# Shaping a nanobody against a bacterial dTTP/UTP pyrophosphatase

The target is a bacterial dTTP/UTP pyrophosphatase, an enzyme that hydrolyses nucleoside triphosphates. The site spans one face of a helix, the neighbouring strands and nearby loops.

Target sequence: MDSLNLVLASASPRRRQLLASLGLACEVAPTHIDETPLPGEDPADYARRLAAEKAVAGAARHPPGRLLLAADTVVALGREILGKPADEQDAARMLRRLSGRTHEVHTAVAARQDDSTAMRLATTEVTFRSLRDSEIEAYVGSGEPLDKAGAYGIQGVAAIFVTRLSGSYSGVVGLPLCETAELLREFGVEVPGLATGGDA

Starting nanobody: DVQLVESGGGLVQPGGSLRLSCAASGDISRILLTGWYRQAPGKQRELVATIASPGSPNYADSVKGRFTISRDNAKNTVYLQMNSLRPEDTAVYYCNALRLVSSSSLRDYWGQGTLVTVSS

All structures and outcomes here are computed, and none has been tested by experiment. Numbering runs sequentially along each chain, without an antibody scheme, and residues are the binder's unless marked as the target's. Each trial mutates the best design so far, called the parent sequence.

## CDR3 and its neighbours

Problem 1. Pro54 in CDR2 rests on target Leu38, and Leu98 in CDR3 on target Thr117. Do P54V and L98I disrupt association?

Solution. Yes, predicted association is badly disrupted. Both new residues keep the same partners, so the contacts do not explain the loss.

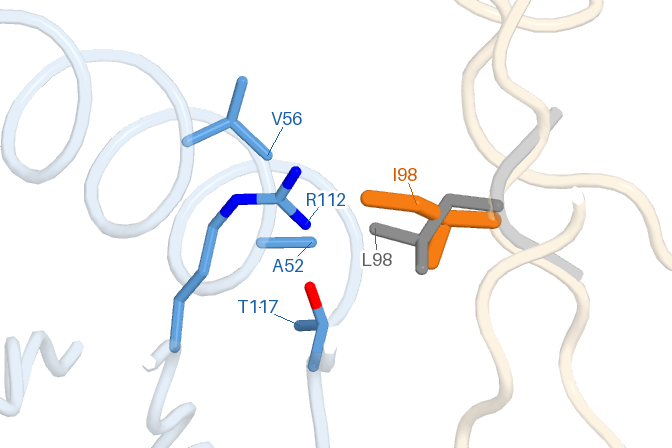
L98I near target Val56, Arg112 and Thr117, with the old side chain gray, the new one orange and target residues blue. Only one of the repeated predictions is pictured each time, with dashes for its possible hydrogen bonds; the text counts only contacts that most of the models share.

Problem 2. Leu33 lies against target Glu53 and Val56, and Leu100 against target Arg48. Ser104 hydrogen-bonds through the backbone to target Arg120, and Asp108 forms a salt bridge with target Arg112. Is the L33V, L100I, S104D, D108A variant a stronger binder?

Solution. No, it is predicted to be far weaker, and cannot be placed reliably on the target. Losing the salt bridge may contribute, but no mutation is isolated.

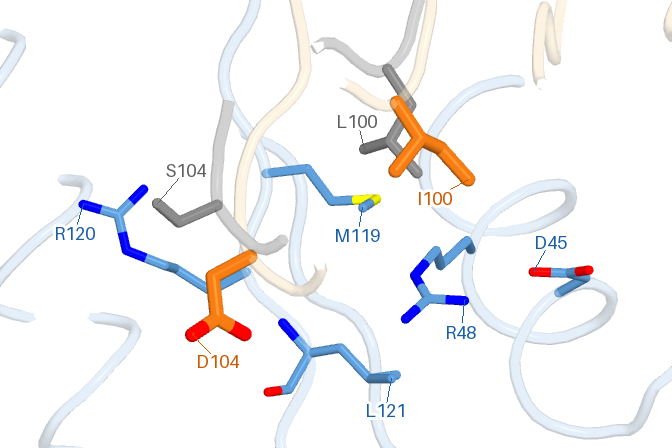
S104D and L100I with target Asp45, Arg48 and Arg120.

Problem 3. Ser104 has its bond to target Arg120, while Leu106 sits on target Thr117 and Met119. Would S104D with L106I hurt the binder's grip?

Solution. No, the modelled grip improves, and this becomes the parent sequence. Asp104 loses the hydrogen bond but stays against target Arg120, and Ile106 adds target Ala118. An acid beside arginine and a branched side chain along a strand are both plausible gains.

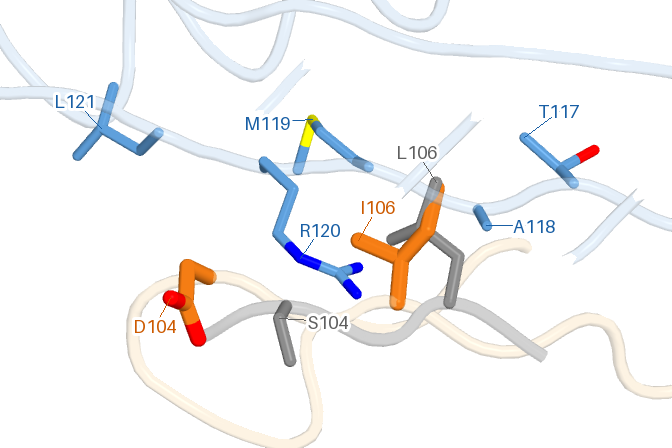
L106I and S104D beside the target stretch from Thr117 to Leu121.

## The helix face

Problem 4. In CDR1, Arg30 has no steady partner, Leu32 grazes target Arg48 and Met119, and Leu33 meets target Glu53 and Val56. Leu100 leans on target Arg48. Should the R30D, L32Y, L33K, L100D variant bind worse than the parent sequence?

Solution. Yes, far worse by prediction, with no dependable placement. The new charges look complementary to the target's, but perhaps cannot replace the nonpolar surface of the leucines.

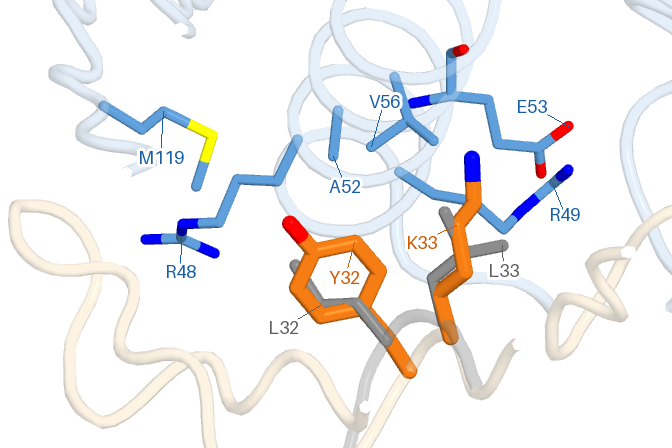
L33K and L32Y, laid onto the parent's pose, near target Arg48, Glu53 and Val56.

Problem 5. Asn58 brushes target Ala57, and Val101 has no lasting contact. Should N58D and V101L go into affinity maturation?

Solution. No, they are predicted to undermine binding. Neither gains a partner, and framework Leu47 loses target Val56. An acid may be poorly suited to the nonpolar surface of target Ala57.

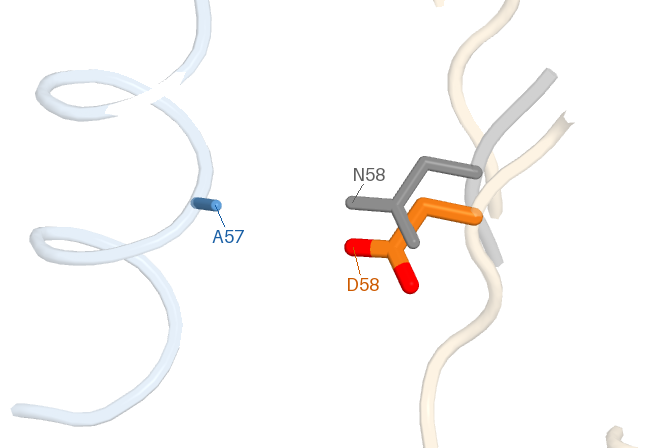
N58D beside target Ala57.

Problem 6. Leu33 covers target Glu53 and Val56, and Ser103 makes a backbone hydrogen bond with target Arg48. Do L33Y and S103K disrupt association?

Solution. Yes, severely, in the prediction. The same contacts persist, leaving the cause unclear, though tyrosine may be too bulky against the helix.

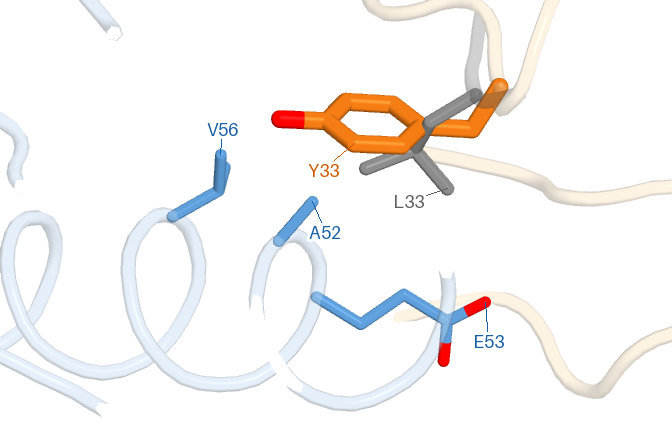
L33Y with target Ala52, Glu53 and Val56.

Problem 7. The binder's Ala52 touches target Arg49, and Ser56 just reaches target Asp34. Is the A52Y, S56K variant a stronger binder?

Solution. No, it is expected to be much weaker. Yet Tyr52 spreads over target Leu38, Arg49 and Glu53, Lys56 forms a salt bridge with target Asp34, and Asn58 hydrogen-bonds to target Glu53. Added contacts need not mean a better fit, and the ring may crowd the interface.

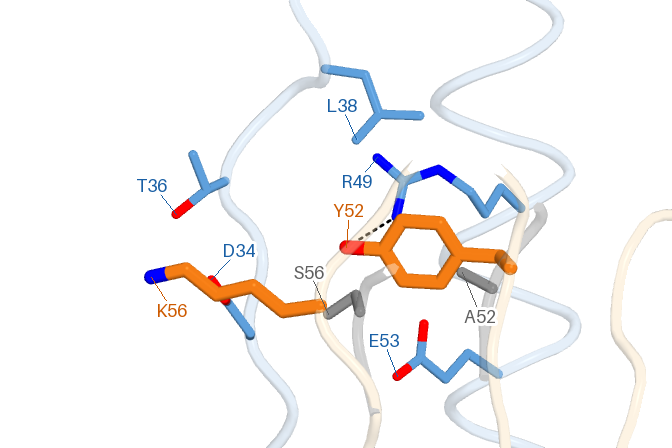
A52Y and S56K among target Asp34, Leu38, Arg49 and Glu53.

Problem 8. Leu32 skims target Arg48 and Met119, and Ser103 has its backbone bond to target Arg48. Would L32I with S103R hurt the grip?

Solution. No, predicted binding holds about steady, and the parent sequence stays. Ile32 lightly touches target Arg48, Arg49 and Ala52. Arg103 keeps the backbone bond and hydrogen-bonds to target Thr123, a gain perhaps offset by repulsion from target Arg48.

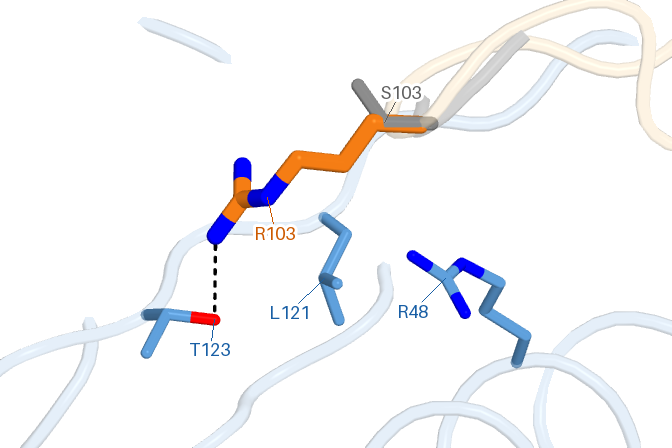
S103R near target Arg48, Leu121 and Thr123.

## Between helix and strands

Problem 9. Leu100 rests on target Arg48, while Asp108 pairs with target Arg112 and hydrogen-bonds to target Thr117. Should the L100R, D108A variant bind worse than the parent sequence?

Solution. Yes, it is predicted to bind worse. Arg100 gains a salt bridge to target Asp45 but sits close to the positive target Arg48. Ala108 holds nothing, although Tyr37 now leans on target Arg112. The new bridge probably fails to repay the lost polar network.

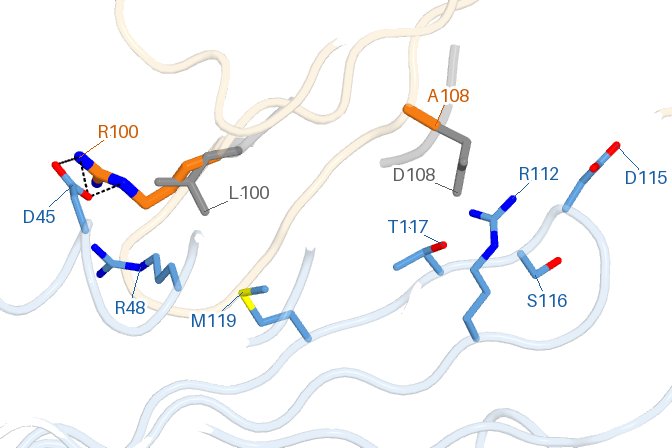
L100R and D108A with target Asp45, Arg48, Arg112 and Thr117.

Problem 10. Leu98 and Asp108 both contact target Thr117, and Asp108 also bridges to target Arg112. Should L98V and D108G go into affinity maturation?

Solution. No, predicted binding falls sharply, and no reliable pose emerges. Shortening both side chains probably removes nonpolar and polar support from the same patch.

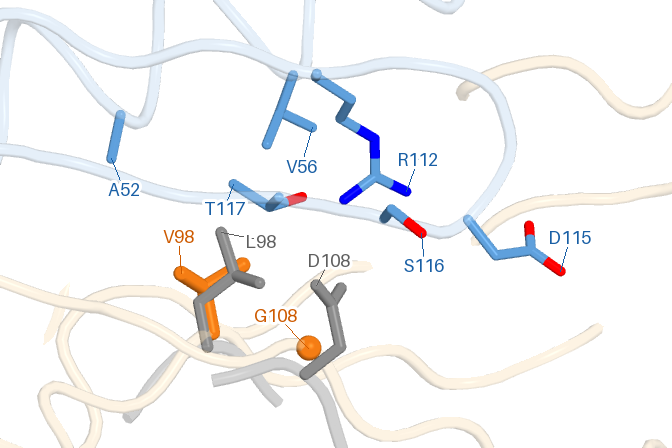
D108G and L98V near target Val56, Arg112 and Thr117.

Problem 11. Leu32 lies loosely by target Arg48 and Met119, and Leu98 sits on target Thr117. Do L32I and L98F disrupt association?

Solution. Yes, predicted association suffers greatly, and the binder's position becomes uncertain. Since L32I was tolerated alongside S103R, suspicion falls on phenylalanine, which may not fit leucine's space.

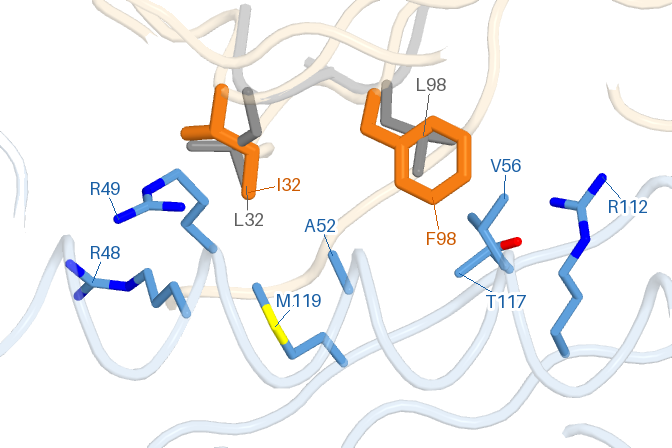
L98F and L32I with target Arg48, Val56, Thr117 and Met119.

Problem 12. The binder's Ala52 contacts target Arg49, and Ile106 runs along target Thr117, Ala118 and Met119. Is the A52L, I106L variant a stronger binder?

Solution. No, it is predicted to be far weaker, with no trustworthy pose. The starting design accommodated Leu106, so bulk at position 52 is the likelier problem, echoing A52Y.

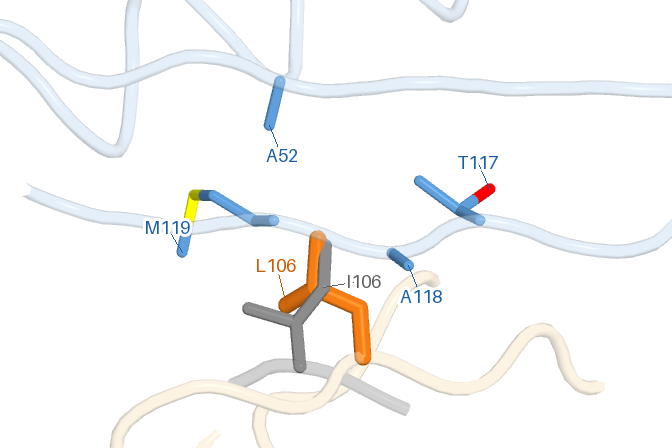
I106L beside target Thr117, Ala118 and Met119.

## The target's loop and the adjoining helix

Problem 13. Leu32 grazes target Arg48 and Met119, Pro54 touches target Leu38, and Ser53 and Arg99 have no steady partners. Would L32V, S53R, P54L and R99K hurt the grip?

Solution. No, the computed grip improves, giving a new parent sequence. Val32 settles on target Arg49, Arg53 on target Leu38, and Leu54 on target Thr36 and Leu38, while Lys99 stays free. Asn58 closes on target Ala57, Leu100 reaches target Asp45, and Ser102 makes a backbone bond with target Arg48. Gln44 and Leu47 lose contacts, and Asp108 loses its bond to the backbone of target Thr117. Fuller coverage of the loop may outweigh these losses, though the credit cannot be divided.

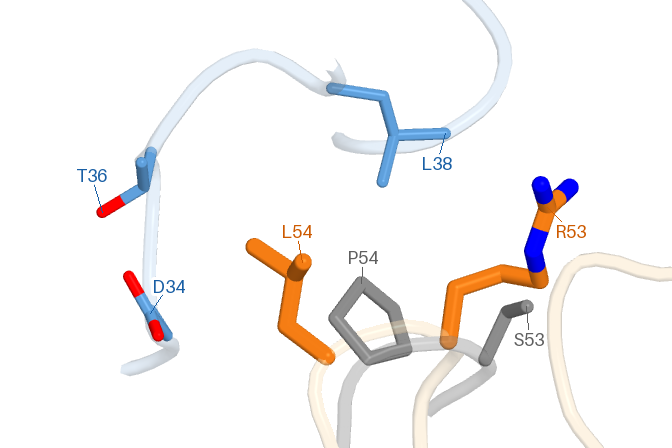
P54L and S53R by target Asp34, Thr36 and Leu38, with the old binder laid onto the new pose.

Problem 14. Leu98 meets target Thr117, and Leu100 spans target Asp45 and Arg48. Should the L98Q, L100F variant bind worse than the parent sequence?

Solution. Yes, it is expected to bind far worse. Gln98 only skims target Val56, Arg112 and Thr117, and Phe100 trades target Asp45 for Arg49 and Met119. Ser56 gains a hydrogen bond to target Asp34, but Ser102 and Ser105 lose their backbone bonds to target Arg48, suggesting that CDR3 is displaced.

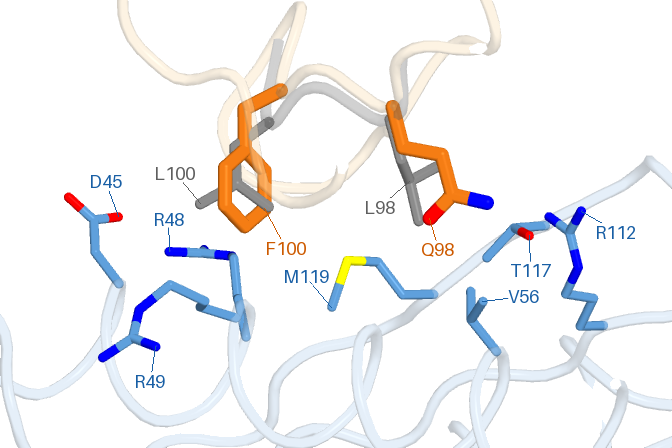
L100F and L98Q among target Arg48, Arg49, Thr117 and Met119.

Problem 15. Leu33 contacts target Glu53 and Val56, Leu54 target Thr36 and Leu38, and Leu100 target Asp45 and Arg48. Tyr59 brushes target Ala60. Should L33I, L54K, Y59V and L100V go into affinity maturation?

Solution. No, they heavily undermine predicted binding. Ile33 and Lys54 keep their partners, and Thr50 and Ala52 gain helix contacts. However, Val59 touches nothing steadily, Val100 loses target Asp45, and Ser102 and Ser105 again release target Arg48. Leu100 may help hold that part of CDR3 in place.

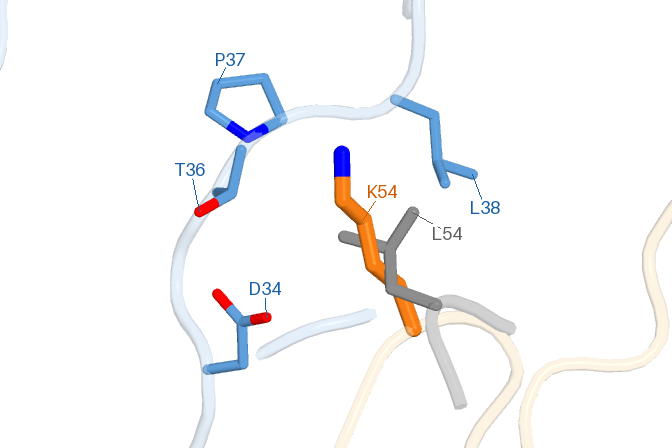
L54K beside target Asp34, Thr36 and Leu38.

Problem 16. Arg30 now bridges to target Asp45 while lying near target Arg48. Asn58 rests on target Ala57, Tyr59 grazes target Ala60, and Ser102 has a backbone bond to target Arg48. Do R30D, N58L, Y59P and S102Q disrupt association?

Solution. Yes, modelled association is strongly disrupted. Leu58 keeps target Ala57 and Gln44 regains target Pro64, but the other mutated positions lose contact. Proline may also distort the strand leaving CDR2.

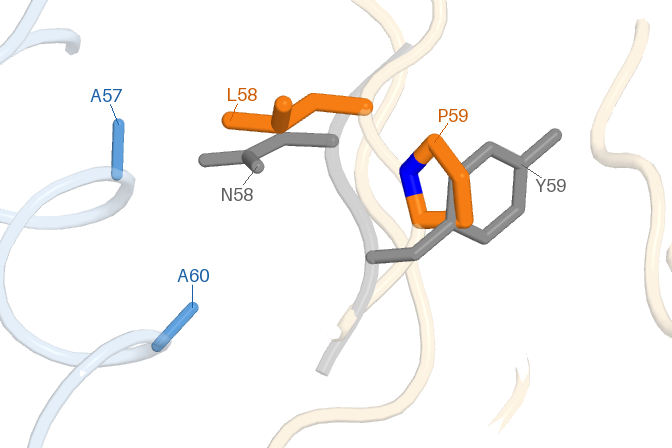
N58L and Y59P near target Ala57 and Ala60.

Problem 17. Leu54 covers target Thr36 and Leu38, and Ser56 faintly touches target Asp34. Is the L54Y, S56I variant a stronger binder?

Solution. No, it is predicted to be much weaker. Ile56 presses against target Asp34, but Tyr54 loses target Thr36. Val32, Asn58 and Leu100 give up contacts gained in trial 13, while Gln44 and Asp108 recover older ones. Bulk here may tip the binder back toward its earlier seating.

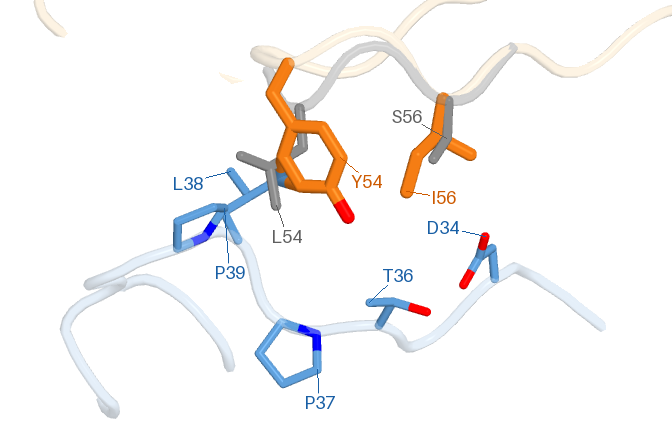
L54Y and S56I by target Asp34, Thr36 and Leu38, with the old binder laid onto the new pose.

Problem 18. Arg30 pairs with target Asp45 close to target Arg48, and Leu33 lies on target Glu53 and Val56. Would R30L with L33V hurt the grip?

Solution. No, predicted binding improves, and both mutations are kept. Leu30 only brushes target Asp45, shedding both the salt bridge and the nearby like charge. Val33 retains target Glu53, while Thr50 reaches target Val56, Ala52 target Glu53, and Leu54 target Asp34. The smaller valine may let CDR2 approach more closely, although it also appeared in trial 2, so its context probably matters.

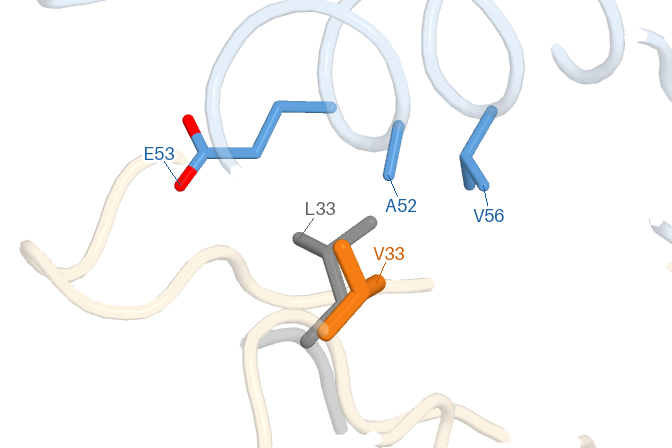
L33V with target Ala52, Glu53 and Val56.

## What the target wants

The best design carries R30L, L32V, L33V, S53R, P54L, R99K, S104D and L106I. Its interface is confidently modelled, and it is predicted to bind far better than the start.

Final sequence: DVQLVESGGGLVQPGGSLRLSCAASGDISLIVVTGWYRQAPGKQRELVATIARLGSPNYADSVKGRFTISRDNAKNTVYLQMNSLRPEDTAVYYCNALKLVSSDSIRDYWGQGTLVTVSS

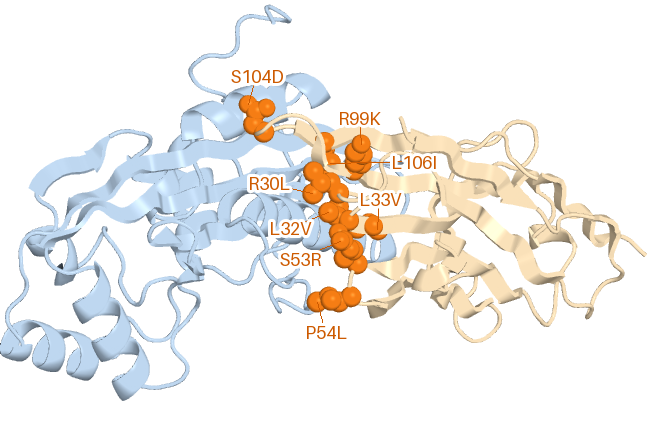
The final complex, with the target pale blue, the binder pale orange and side chains that differ from the start as orange spheres.

Since mutations always came in groups, preferences at single positions are inferences. Along the strands, the predictions favor Leu98 on target Thr117, Ile106 across target Thr117 to Met119, and an acid at 108 facing target Arg112. Framework Tyr37 also hydrogen-bonds to that arginine, while Arg45 and Trp110 engage target Asp115.

At the helix, they favor Leu100 against target Asp45, Arg48 and Met119, with backbone hydrogen bonds linking the following stretch of CDR3 to target Arg48. Compact Val32, Val33, Thr50 and Ala52 suit the face formed by target Arg49, Glu53 and Val56, and Leu47 and Asn58 cover its far end. On the loop, they favor Arg53 and a nonpolar Leu54 around target Leu38.

The predictions argue against bulk at 52, aromatic rings at 33 and 54, and replacing Leu98, Leu100 or Asp108. They give little support to adding salt bridges at the expense of fit, even on this highly charged site.